The target was bS6, a protein of the small ribosomal subunit, here from bacteria of the candidate phyla. Its binding site was a face of β-strands, carrying aromatic, aliphatic and charged side chains, together with a neighbouring loop.

Target sequence: MIMKKYELTILFAKDNKEAESATTAILKGLGVKKIKSNSWGVKPLAYPIKKHTEALYIYFEFEADPKTAKELGLKLKLQENIIRSLLVIAE

The binder was a helical miniprotein of 82 residues.

Starting sequence: SEEERRRKIRRIRRLLRRIFRVLGERVGPGGEVFAELARRVDSMSVEQLREGFEAVKKNPEYLPEEDLDDVELVHILFIELD

Predicted complex (target, then binder):
Amino acid sequence: MIMKKYELTILFAKDNKEAESATTAILKGLGVKKIKSNSWGVKPLAYPIKKHTEALYIYFEFEADPKTAKELGLKLKLQENIIRSLLVIAE
Amino acid sequence: SEEERRRKIRRIRRLLRRIFRVLGERVGPGGEVFAELARRVDSMSVEQLREGFEAVKKNPEYLPEEDLDDVELVHILFIELD
């Protein structure tokens, strides 16, 4: 099993109060390791998405094998309350 | 740290070079400004990179989804520099 460090940034609607806890539960359910999170608060989007001009930005770091990271990406795309998610391998 | 800042700026340059090239090809007439930005990216100051990125953000319709991921990553990297 090869563990990699990942950075996940998720953009939520600015009024979503449950966003961080729901994402943390998904991460824990997949068994990822060393979860760290930080809310950056409401920030302007780079460009409008579905008429949103701002989003709540929440940042996560964790360790997982690449298969688990792929499963996470698929699960996040099913979340209707997520405007955009960006999952990258940490440098 | 100063090393992390330099690494983020290097990453911004690499991503913007790619994005500028794609816009230069896809925008059509007027897109040559993006081709020029792609050639100059290594000599641009951080402020010039921010200005070039403002032009990118005004043209999302010309970018395929994988390049829009790179746009969001550049946006995030600039946020982290502040």

At the outset, the binder's fourth helix lay across the target's strands, between W40 and R84, and joined the third helix in touching the target loop around A46 and Y47. Every structure and outcome described here came from computational prediction, and none was measured at the bench.

The first round made the changes D69Q/V71F. Binder D69 had formed a salt bridge with target R84 and touched L86, while binder V71 rested on target Y47. Versus the running best, still the starting design, the variant was predicted to be the weaker binder. It could not be placed reliably on the target. Lost charge or crowding by the larger ring may have been responsible, but the pairing left them inseparable.

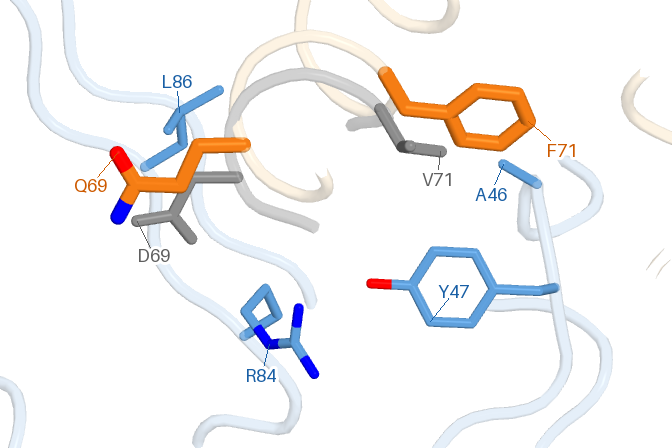
D69Q/V71F near target A46, Y47, R84 and L86, with old side chains in gray, new ones in orange and target residues in blue. Throughout, dashed lines are the polar contacts of just the one model drawn; the discussion ignores those that don't recur across predictions.

Next came L68E/L73Y, replacing binder leucines that lay against target Y47 and L86, respectively. Carrying these changes, the binder was expected to attach far less firmly. Its position was again uncertain. A carboxylate is a poor substitute for leucine against an aromatic face, and tyrosine needs more room, so either could have disturbed the fit.

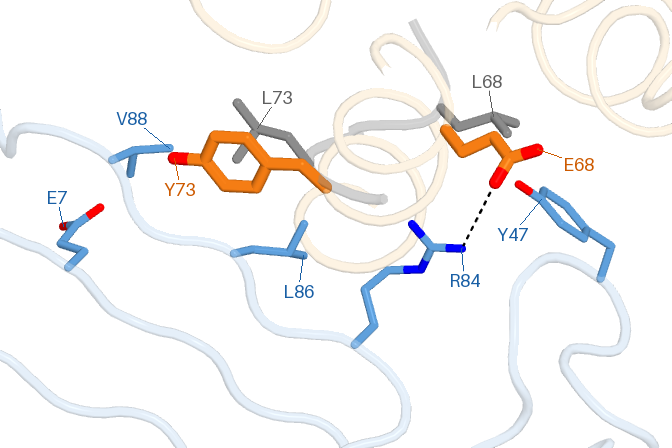
L68E/L73Y with target E7, Y47, R84, L86 and V88.

The third round tested H75N. The binder's histidine had hydrogen-bonded to the backbone of target P44 and leaned on L45 and A46. Against the running best, the variant lost on predicted affinity. Asparagine kept the P44 bond and the A46 contact and added a hydrogen bond to target Y57, but no longer reached L45. Binder L73 also left target L86. The lost packing may have outweighed the new bond.

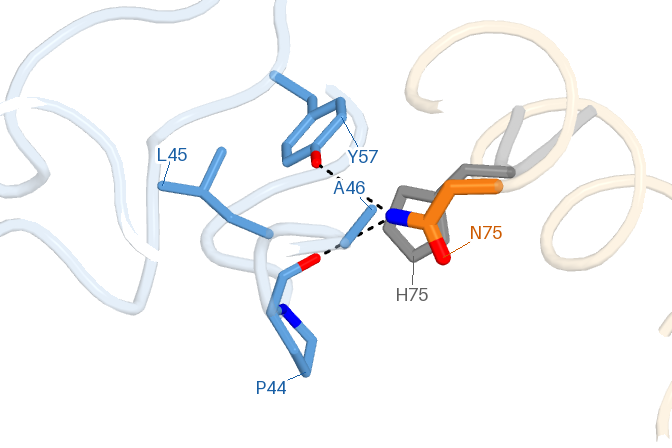
H75N with target P44, L45, A46 and Y57.

K57Q/D69E altered a binder lysine that touched target A46, along with the aspartate paired with target R84. The calculations suggested poorer binding. Binder Q57 hydrogen-bonded to the backbone of A46, while E69 only grazed R84 and L86. Keeping the negative charge had thus not kept the salt bridge, although the setback could not be assigned to either change.

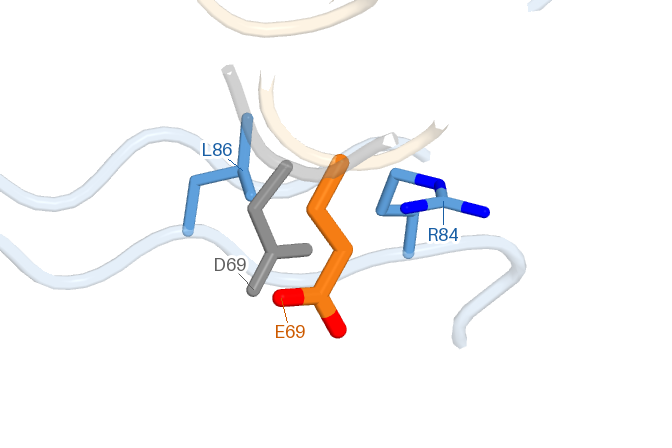
D69E with target R84 and L86.

In K57Y/E72A, the same lysine was replaced together with binder E72, which had hydrogen-bonded to target Y57 and lain against R84. The variant lost a great deal of predicted affinity, and no trustworthy model of the complex emerged. Alanine may have left a hollow in the middle of the interface, or the new tyrosine may have fitted badly beside the loop.

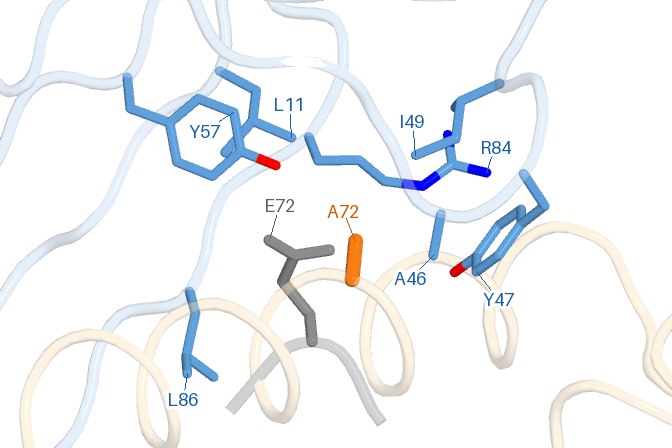
E72A with target L11, A46, Y47, I49, Y57, R84 and L86.

The sixth round introduced E80W, where the binder's glutamate had rested against target W40. Versus the running best, the E80W variant was predicted to be a much stronger binder, and it was carried forward. Tryptophan packed against both W40 and Y59 of the target and hydrogen-bonded to Y59. An indole offers a broad nonpolar face and a hydrogen-bond donor, which probably suited this aromatic patch better than a carboxylate did. Elsewhere, binder R7 gained a hydrogen bond to the backbone of target E91, while binder E4 came near the like charges of target E7 and E61.

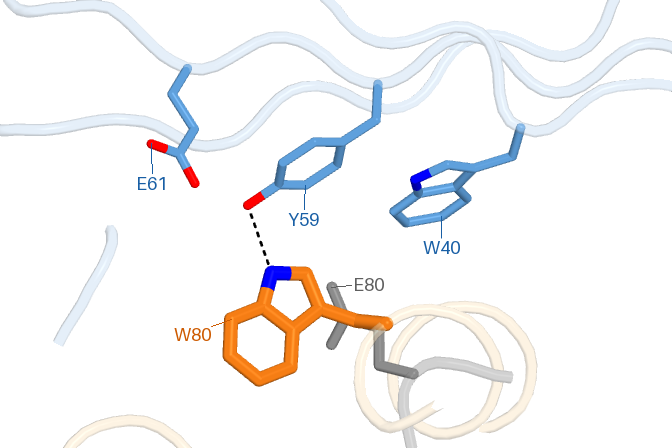
E80W with target W40, Y59 and E61.

D69N then removed the charge from the binder's salt bridge to target R84. Carrying D69N, the binder was expected to attach about as firmly as before, and the running best stayed in place. Asparagine scarcely brushed R84 and L86. The salt bridge apparently contributed little in this background, perhaps because exposed charges are already well served by water.

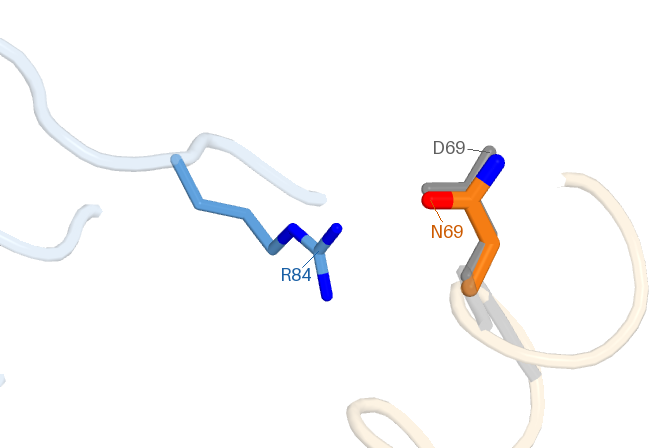
D69N with target R84.

E72R reversed the charge of a binder residue that hydrogen-bonded to target Y57 and touched R84 and L86. Against the running best, the variant lost on computed affinity. Arginine lay along target I49 and R84, giving up the hydrogen bond and putting positive charges side by side. That repulsion was a likely part of the cost.

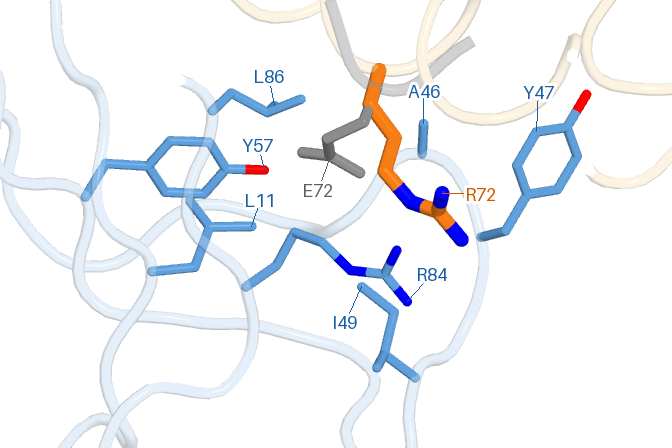
E72R with target L11, A46, Y47, I49, Y57, R84 and L86.

The ninth round made the change R7N in the first helix, where the binder's arginine touched target E91 and hydrogen-bonded to its backbone. Modelling suggested essentially unchanged binding, and the change was not adopted. Asparagine preserved both interactions, so neither the length nor the charge of arginine seemed necessary.

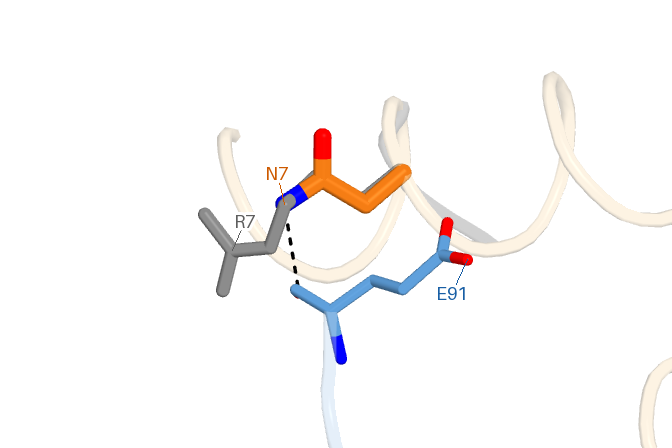
R7N with target E91.

P60Y/H75N followed. Binder P60 had touched target Y47, and binder H75 now contacted target A46 and Y57, with hydrogen bonds to Y57 and the P44 backbone. The variant gained predicted affinity and became the running best. Binder Y60 covered both Y47 and P48 of the target, while N75 retained the hydrogen bonds and the A46 contact. Binder E72 also acquired a bond to the A46 backbone. Aromatic rings pack well against proline, and H75N alone had been unfavorable, so the tyrosine was a plausible source of the gain. It was never tested alone, however, and the background had changed since the third round.

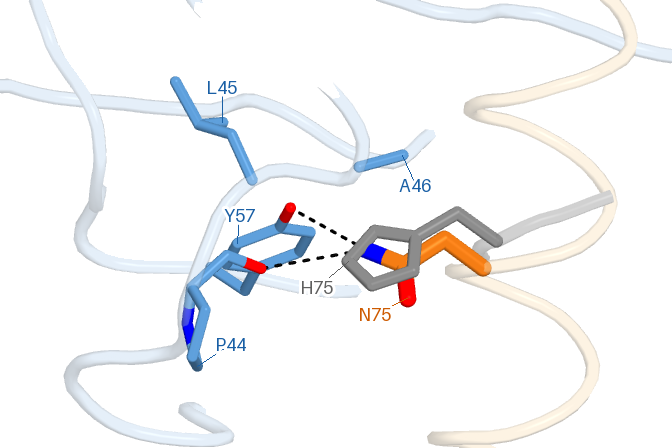
H75N with target P44, L45, A46 and Y57.

R11V replaced a binder arginine that hydrogen-bonded to the backbone of target I89. Versus the running best, the variant was computed to be the weaker binder. Valine made no lasting contact with the target. Being short and without a side-chain donor, it presumably could not hold the first helix to the strand in the same way.

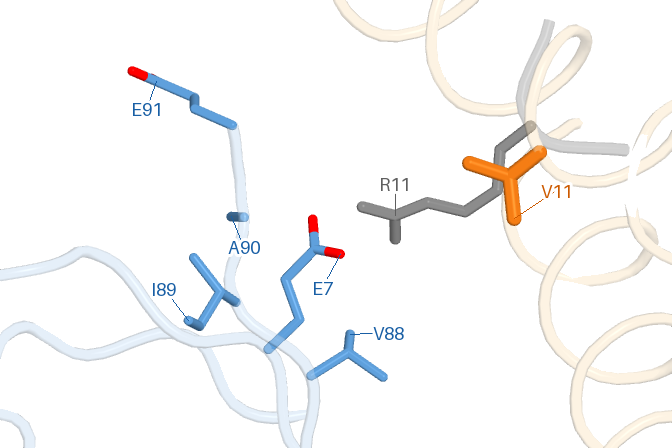
R11V with target E7, V88, I89, A90 and E91.

The twelfth round tested E72L. By then the binder's glutamate touched target L11, Y57 and L86 and hydrogen-bonded to Y57 and the A46 backbone. Carrying E72L, the binder was predicted to attach more firmly, and this became the running best. Leucine settled among target Y47, I49, R84 and L86. The glutamate's hydrogen bonds disappeared, as did the bond from binder N75 to target P44. In such largely nonpolar surroundings, those bonds may not have repaid the cost of stripping water from a charge.

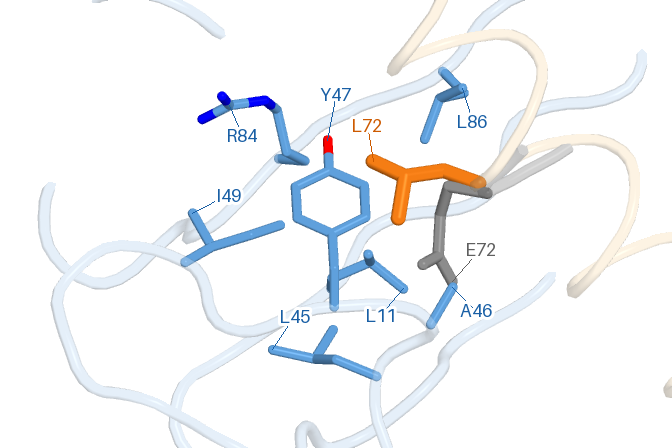
E72L with target L11, L45, A46, Y47, I49, R84 and L86.

Y60R/L68K put positive charges at binder positions that both touched target Y47, with Y60 also covering P48. Against the running best, the variant lost on predicted affinity. Both new residues still met Y47, and K68 added a backbone hydrogen bond with it, but the P48 contact was gone. Flexible, charged side chains probably covered this loop less well, though their separate effects were unknown.

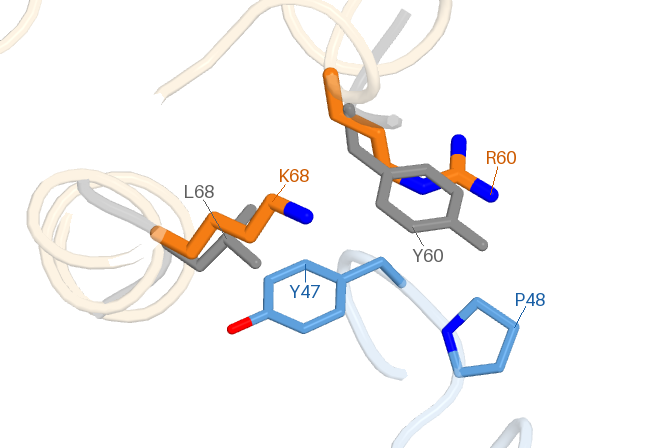
Y60R/L68K with target Y47 and P48.

L68I exchanged the binder leucine on target Y47 for its isomer. The calculations pointed to poorer binding. Isoleucine still touched Y47, while binder I76 lost target Y57 and binder L73 regained target L86. Branching nearer the backbone may have shifted the helix, but the contacts gave no clear explanation.

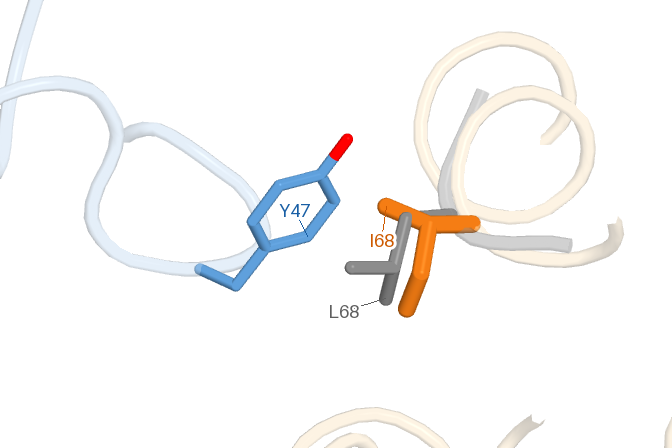
L68I with target Y47.

L72Y enlarged the binder residue seated among target Y47, I49, R84 and L86. The variant lost much of its predicted affinity. Tyrosine reached target L11 and L45 but left L86, and binder I76 parted from target Y57. The ring was probably too bulky for the pocket, so that touching more residues did not mean fitting better.

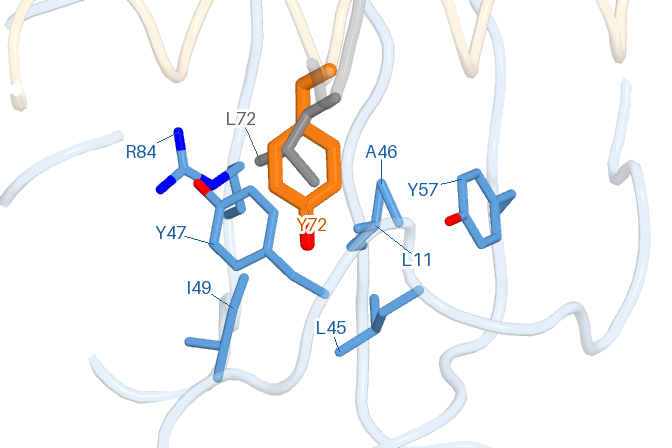
L72Y with target L11, L45, A46, Y47, I49, Y57 and R84.

L72I placed a side chain of leucine's size in the same pocket, formed by target Y47, I49, R84 and L86. Versus the running best, the variant was predicted to be about as good a binder, and leucine was retained. Isoleucine kept all those partners, suggesting that size and nonpolar character mattered more here than the branch point.

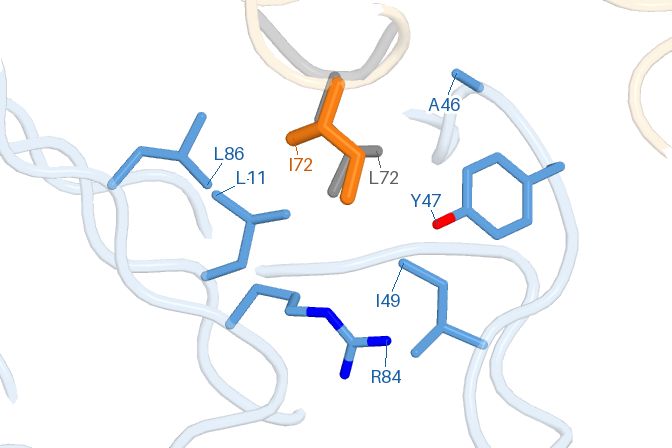
L72I with target L11, A46, Y47, I49, R84 and L86.

The best design overall carried P60Y/E72L/H75N/E80W. Its interface was modelled with confidence, and it was predicted to bind far better than the starting design.

Final sequence: SEEERRRKIRRIRRLLRRIFRVLGERVGPGGEVFAELARRVDSMSVEQLREGFEAVKKNYEYLPEEDLDDVLLVNILFIWLD

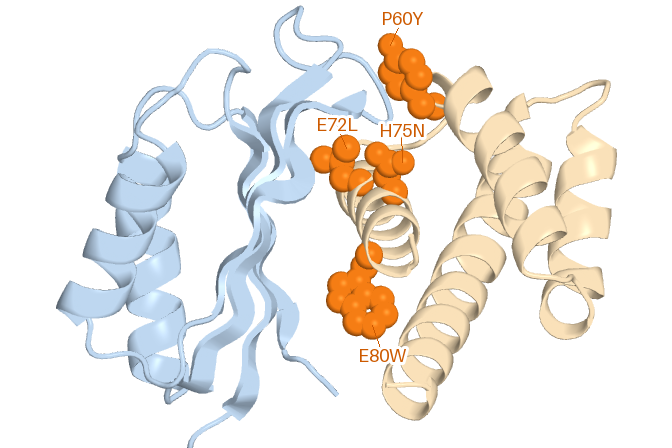
The final complex, with the target in pale blue, the binder in pale orange and side chains that differ from the start as orange spheres.

For this target, the predictions favored nonpolar side chains matched in size to each part of the site. These were tryptophan at binder position 80, against target W40 and Y59, and leucine or isoleucine at 72, among target Y47, I49, R84 and L86. Over the target's Y47 and P48 loop they favored leucine at binder 68 and, less certainly, tyrosine at 60. Binder V71, I76 and I79 completed the nonpolar surface but were not tested individually.

Among the polar positions, the predictions favored keeping binder R11, which in the final model bonded to the backbone of target I89 and formed salt bridges with E7 and E91. Binder positions 7 and 69 tolerated asparagine, whereas asparagine at 75 was supported only in company with Y60. They argued against either charge or a bulky ring at binder 72, isoleucine at 68 and valine at 11, and, on the evidence of paired changes alone, against charged side chains on target Y47.